Target, a DUF5680 domain-containing protein from Clostridia: MLYEKGTSGCQNGRRWIPCFGRSGRPMPGMAGRKKNPAGRAPMISVMRKKIIFYMDTYLGGRLFTGEEAVWQKQEKAAVPIWSMNYSGRTLADSFDTGFLKEALGLVDEKKPFRGPALYRKGEYLYHCSSCGSLEWFQGQEEIYYGTVKIYECIFHGGAVA

Starting binder, a 63-residue minibinder: MDEAYEVTIRIFDEDGKPLPDKDYHIILPSPIFSSSEVYYDEDRDELVIVDADGKEHRFPVLQ

A model of the two together, with the target as the first chain:
Amino acid sequence: MLYEKGTSGCQNGRRWIPCFGRSGRPMPGMAGRKKNPAGRAPMISVMRKKIIFYMDTYLGGRLFTGEEAVWQKQEKAAVPIWSMNYSGRTLADSFDTGFLKEALGLVDEKKPFRGPALYRKGEYLYHCSSCGSLEWFQGQEEIYYGTVKIYECIFHGGAVA
Amino acid sequence: MDEAYEVTIRIFDEDGKPLPDKDYHIILPSPIFSSSEVYYDEDRDELVIVDADGKEHRFPVLQ
């Protein structure tokens, strides 16, 4: 719920979280995942050993830098399995946190790091360009108001082992 | 300390469902990934972060 107070891009306050396999590699397809709900009893026992810890750590406000990280419970250890580092800034007072949240909620399942390649609402335009996969990626996102860039953020990350 | 890192923690099961129905928010003297110890206390069912000052921060998983 790092995304609760105006930073979340999820429409229902939920953020898509990649499902990480036991090998510690990120796995796409968390959305629409159809884990065997009918087998809850055995899966509950297994799921207690596969608990996920999501952490977002950052400095700043208008100028910011931080890291999202996913850790997995393994016995008595918490082991990092994925991370994304980011640095960004707002460039104008016309920046609207609500618009950014809307864009992030429209995330492409194939590239679930930030928002879609393009999203427009009124004078606001969100643009995201990235390459790679959940295991190794980099990209950037920008927001324009009219023709003026008002926000930018660069990011990169991948699997951790 | 004059500077502090804002940290938000959320705990999920394998299906992406939040286990406690809340976020945890803390402030640390340094980033978790550089100088903290992170582990799971199985006896207490808690995530544990030991910060750079040696202080333990504990987060119940099922509460």

The site centres on the target strand running from I52 to L59, which pairs with the binder's first strand through backbone hydrogen bonds. Nearby lie the target's K50, I51, E67, W71, K73 and K76. Every structure and binding outcome here is computed, with nothing measured. Edits always refer to the binder, and the parent is the best design so far.

Problem: Is F12->K predicted to cost us any binding?

Solution: Yes, a great deal. Binder F12, in the first strand, rests against target I52 and Y54, while the lysine variant has no reliable pose. This greasy patch probably suits a ring better than a charge.

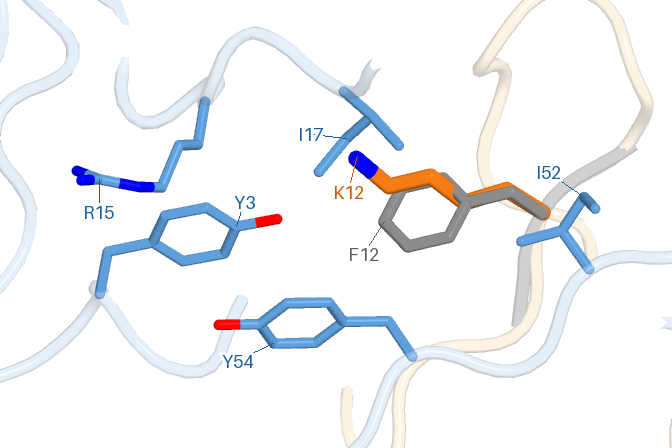
F12->K on the parent's pose near target I52 and Y54, with the old side chain gray, the new orange and target residues blue. Each close-up shows one of several predicted models, with close polar atoms joined by dashes; only those that persist from model to model count as bonds in the text.

Problem: Tighter or looser predicted binding after E6->R?

Solution: Neither, really. Both first-strand residues contact target Y58 and hydrogen-bond to its backbone, so charge seems to matter little here. The parent stays.

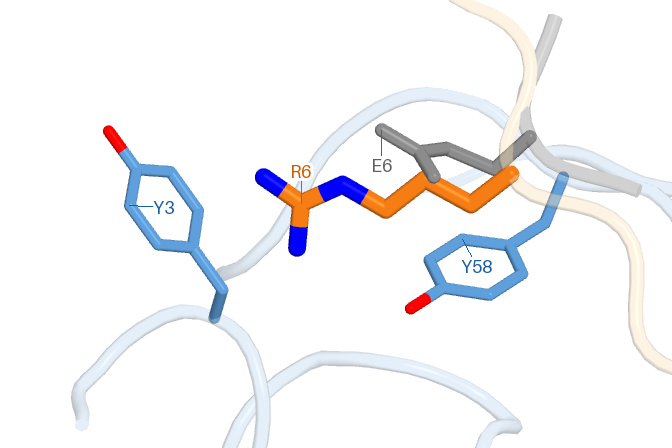
E6->R with target Y3 and Y58.

Problem: Explain whether the Y5->N variant gains or loses modelled affinity.

Solution: Neither; it is roughly conserved. The first-strand tyrosine lies against target T57 and L59, which asparagine only grazes. In the shifted pose, binder P31 reaches target L59, perhaps compensating. The edit is not kept.

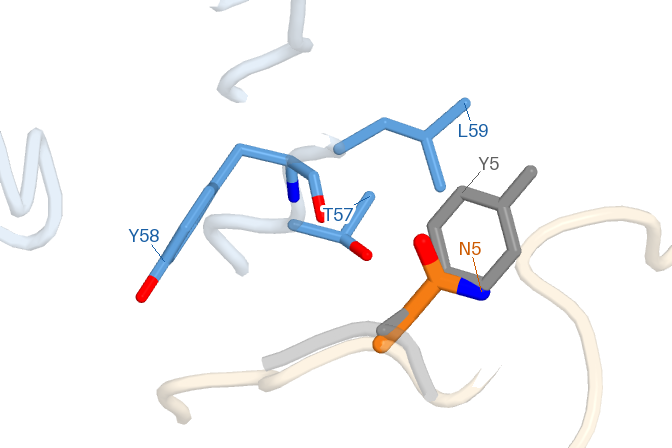
Y5->N with target T57, Y58 and L59, the old binder overlaid on the new pose.

Problem: Predict the direction in which E6->I, I11->R, Y40->H and L62->V together shift affinity.

Solution: Downward; affinity likely drops sharply. No dependable pose emerges. In the parent, binder I11 meets target F53, and binder Y40 meets target K73 and K76. Putting a charge against that phenylalanine could be costly, but no edit is isolated.

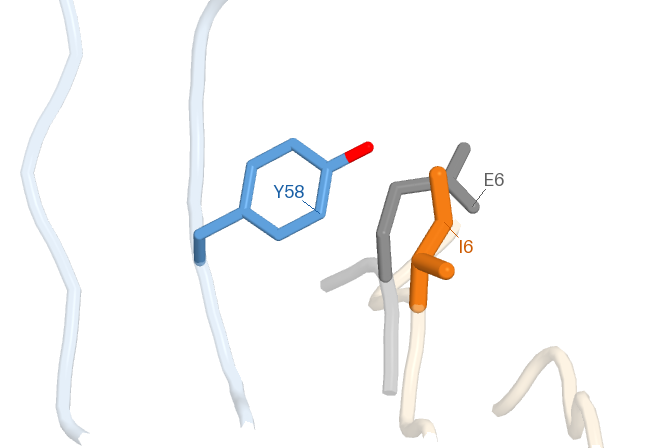
E6->I on the parent's pose beside target Y58.

Problem: Does D13->F reduce the binder's predicted affinity?

Solution: Yes, it does. The loop aspartate only brushes target I52, and the variant's placement is uncertain. Contacts offer little explanation, though aspartate may support the binder's own turn.

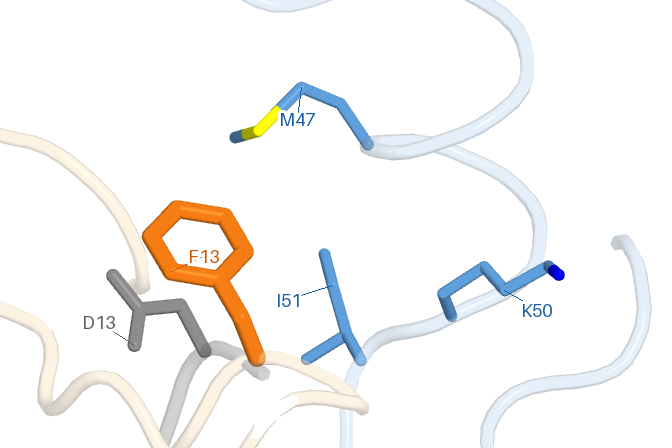
D13->F with target M47, K50 and I51.

Problem: Could you tell me whether E3->D, F12->Y, E14->K and I27->R together lose or gain computed affinity?

Solution: They lose it, leaving no trustworthy pose. Binder E3 and I27 have no steady target contact to give up. Lysine at 14 might repel target K50, and tyrosine adds a hydroxyl near target I52 and Y54, but the effects cannot be separated.

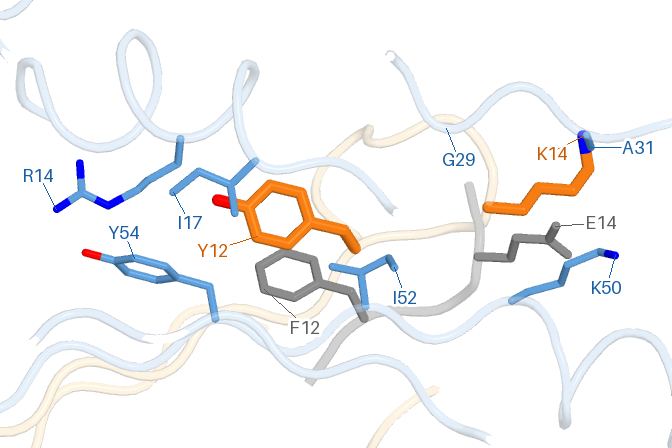
F12->Y and E14->K with target residues including K50, I52 and Y54.

Problem: Is F33->R expected to cost us any binding?

Solution: No, it gains a great deal, and this variant becomes the parent. The loop phenylalanine sits against target E67, whereas arginine finds no lasting partner. As the pose shifts, binder E14, S35 and L62 pick up target K49, P80 and I51, respectively. The gain may come from removing a greasy ring beside an acid and letting the binder resettle.

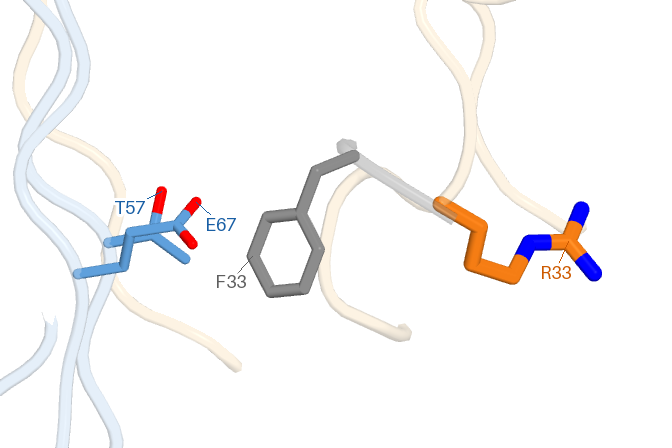
F33->R with target T57 and E67.

Problem: Tighter or looser modelled binding after A4->T?

Solution: Looser. Both loop residues only skim the target near L59, but the binder moves, and its S35 and L47 lose target P80 and M55. A branched side chain may fit poorly just before the first strand.

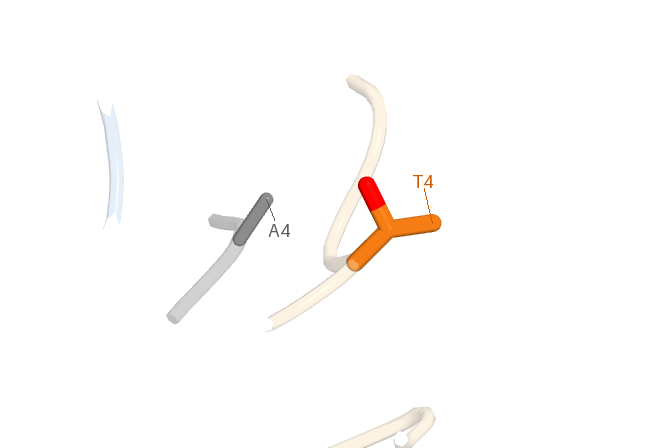
A4->T, with no target residue close enough to draw.

Problem: Explain whether the variant with E6->P, R10->A, S35->T and Y40->E gains or loses predicted affinity.

Solution: It loses heavily, despite a new salt bridge from binder E40 to target K73. Alanine at 10 keeps the contacts with target Y54, but threonine at 35 gives up target W71 and P80. Proline at 6 lacks an amide hydrogen, and the backbone pairing with target Y58 disappears. That is a plausible cause, though it is not tested alone.

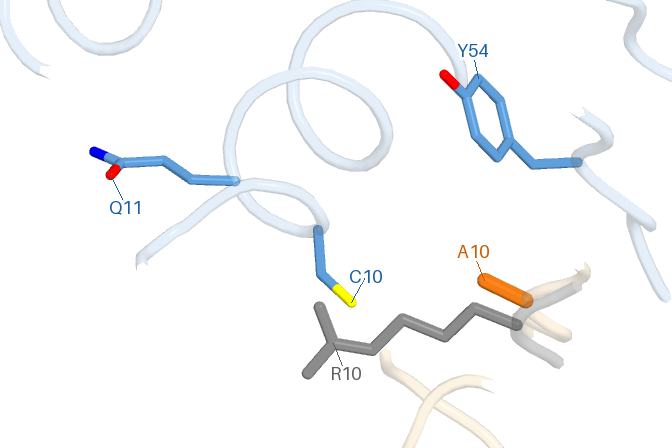
R10->A with target C10, Q11 and Y54.

Problem: Predict the direction in which L47->F shifts affinity.

Solution: Downward; affinity likely drops. Leucine, in the fourth strand, touches target F53 and M55. The larger ring keeps F53, leaves M55 and reaches target I51, K73 and A78, while binder V61 and L62 lose contacts. Wider reach evidently need not mean a better overall fit.

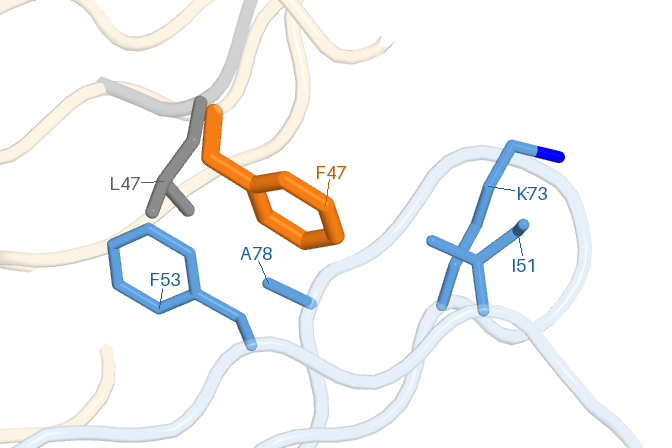
L47->F with target I51, F53, K73 and A78, the old binder overlaid on the new pose.

Problem: Does I9->Y reduce the binder's expected affinity?

Solution: Yes, severely. The first-strand isoleucine lightly touches target Y54 and M55, and the variant cannot be placed with confidence. Tyrosine may be too bulky beside the paired strands.

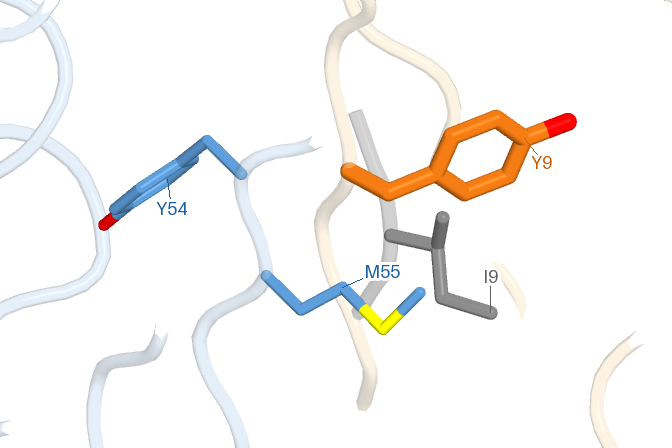
I9->Y with target Y54 and M55.

Problem: Could you tell me whether the E14->W variant loses or gains computed affinity?

Solution: It loses a lot. The loop glutamate lies against target K49 and K50. Tryptophan keeps K50, bonds to its backbone and reaches target Q72, but leaves K49. An acid probably complements these lysines better.

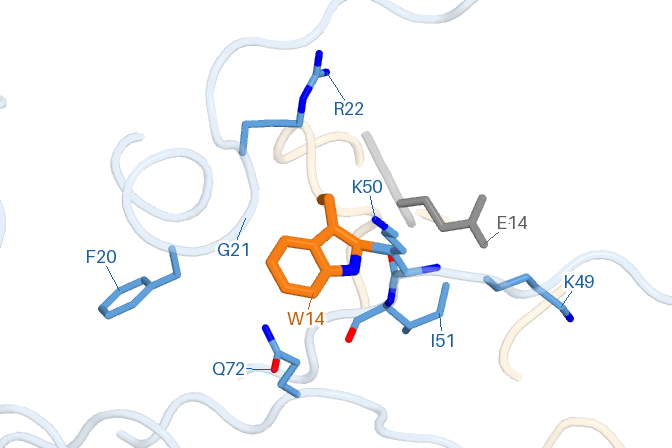
E14->W with target residues including K49, K50 and Q72.

Problem: Are F12->A, E14->P, D15->S and S35->N together predicted to cost us any binding?

Solution: Yes, much is lost. Alanine at 12 keeps target I52 but no longer reaches Y54. Binder positions 14 and 15 shed their charges, breaking the salt bridge from D15 to target K49, and position 35 leaves target W71 and P80. Any of these could contribute.

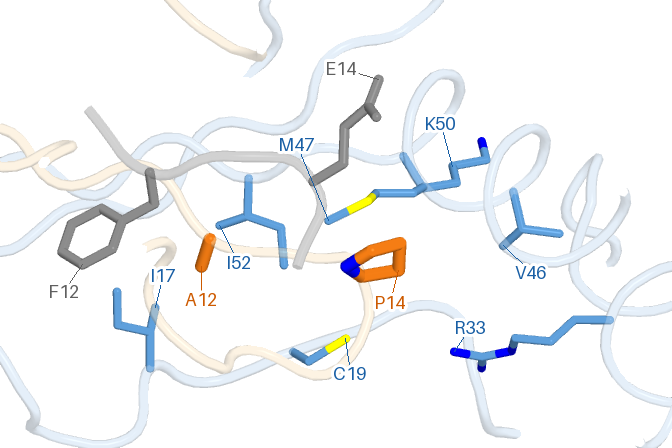
F12->A and E14->P with target residues including M47, K50 and I52.

Problem: Tighter or looser predicted binding after I32->T?

Solution: Far looser. The loop isoleucine leans on target W71, and the variant has no dependable pose. Smaller and more polar, threonine probably covers that ring poorly.

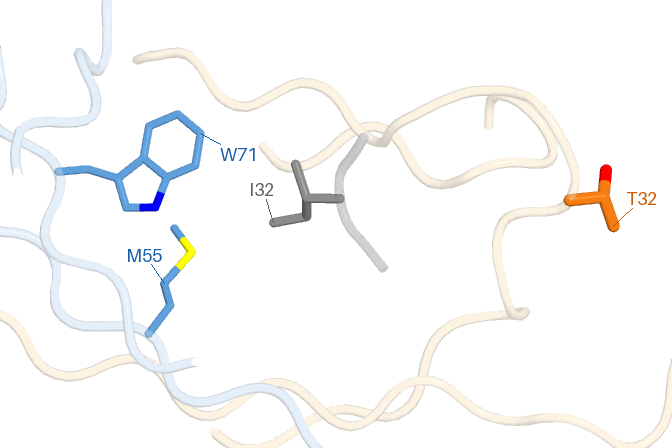
I32->T on the parent's pose near target M55 and W71.

Problem: Explain whether the variant with A4->G, E6->N, E42->L and L47->F gains or loses modelled affinity.

Solution: It gains, and all four edits carry forward. Leucine at loop position 42 replaces an acid close to target E75 and contacts E75 and K76, plausibly relieving repulsion. Binder F47 again reaches target I51, F53, K73 and A78, while positions 4 and 6 change little in contact. Since L47->F alone is unfavorable, context seems to matter, and no single edit earns the credit.

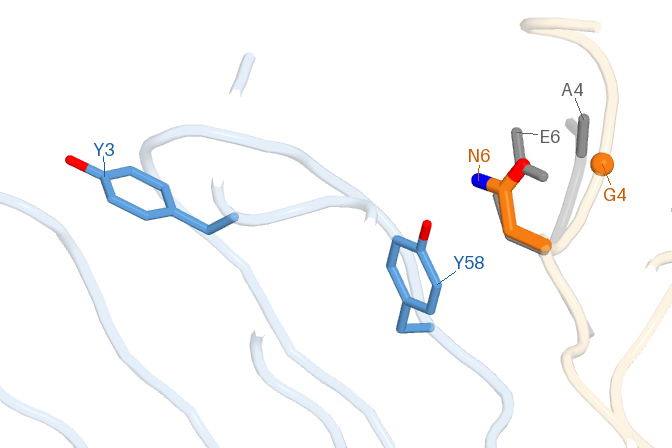
E6->N and A4->G with target Y3 and Y58.

Problem: Predict the direction in which G4->D shifts affinity.

Solution: Downward; affinity likely drops steeply. The pose moves, but both loop residues merely graze target L59, so contacts do not explain it. As with threonine, added bulk may be unwelcome here.

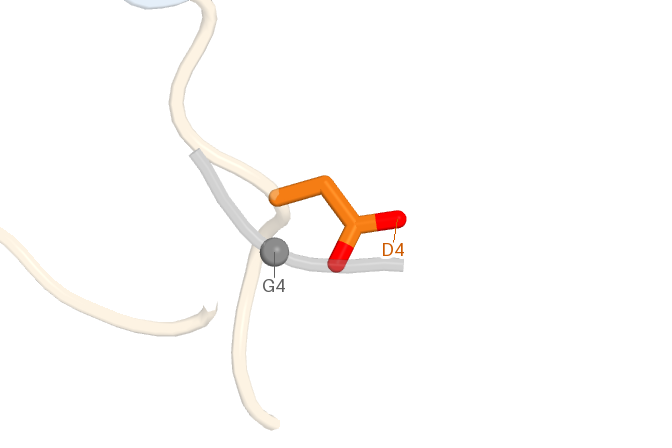
G4->D, with no target residue close enough to draw.

Problem: Does I49->P reduce the binder's predicted affinity?

Solution: No, it raises it, and the edit is kept. In the fourth strand, isoleucine touches target F53 and M55, and proline only F53. The shifted binder loses contacts with target T57, but its S34 now hydrogen-bonds to target E67 and its V38 to the backbone of target A78. The benefit may lie in this repositioning.

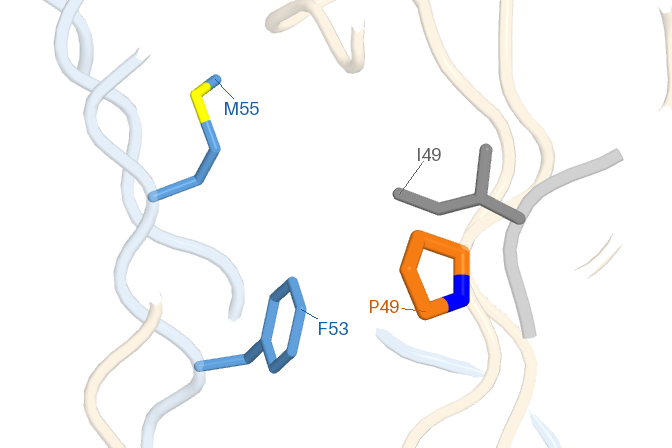
I49->P with target F53 and M55.

The best design overall carries A4->G, E6->N, F33->R, E42->L, L47->F and I49->P, and is predicted to bind far better than the start: MDEGYNVTIRIFDEDGKPLPDKDYHIILPSPIRSSSEVYYDLDRDEFVPVDADGKEHRFPVLQ

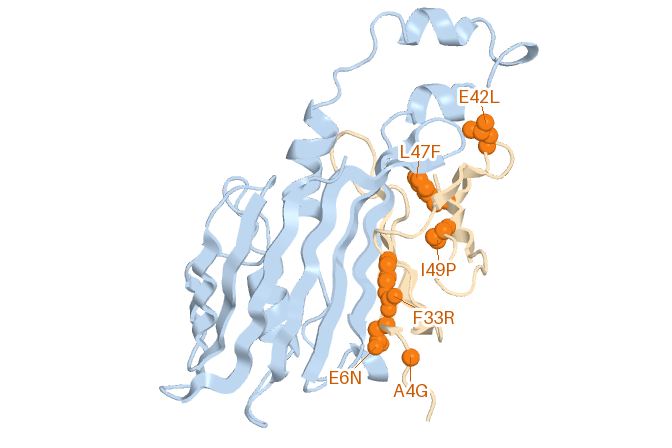
The final complex, with the target pale blue, the binder pale orange and side chains that differ from the start as orange spheres.

The predictions favor a binder whose positions 6, 8, 10 and 12 pair with the backbone of target Y58, D56, Y54 and I52. Binder V38 and Y40 add backbone bonds to target A78 and K76, and binder S34 bonds to target E67. Hydrophobic side chains supply much of the rest: phenylalanine at 12 against target I52 and Y54, isoleucine at 32 near target M55, and binder I9, V38, F47, P49 and F59 around target F53.

The models also favor an acid at binder position 14 beside target K50, a very small residue at 4, and arginine over phenylalanine at 33. Leucine at 42 and phenylalanine at 47 are supported only in combination, while positions 5 and 6 tolerate some polar replacements. The predictions argue against lysine at 12, threonine at 32, large rings at 9, 13 or 14 and, less certainly, proline within the pairing strand.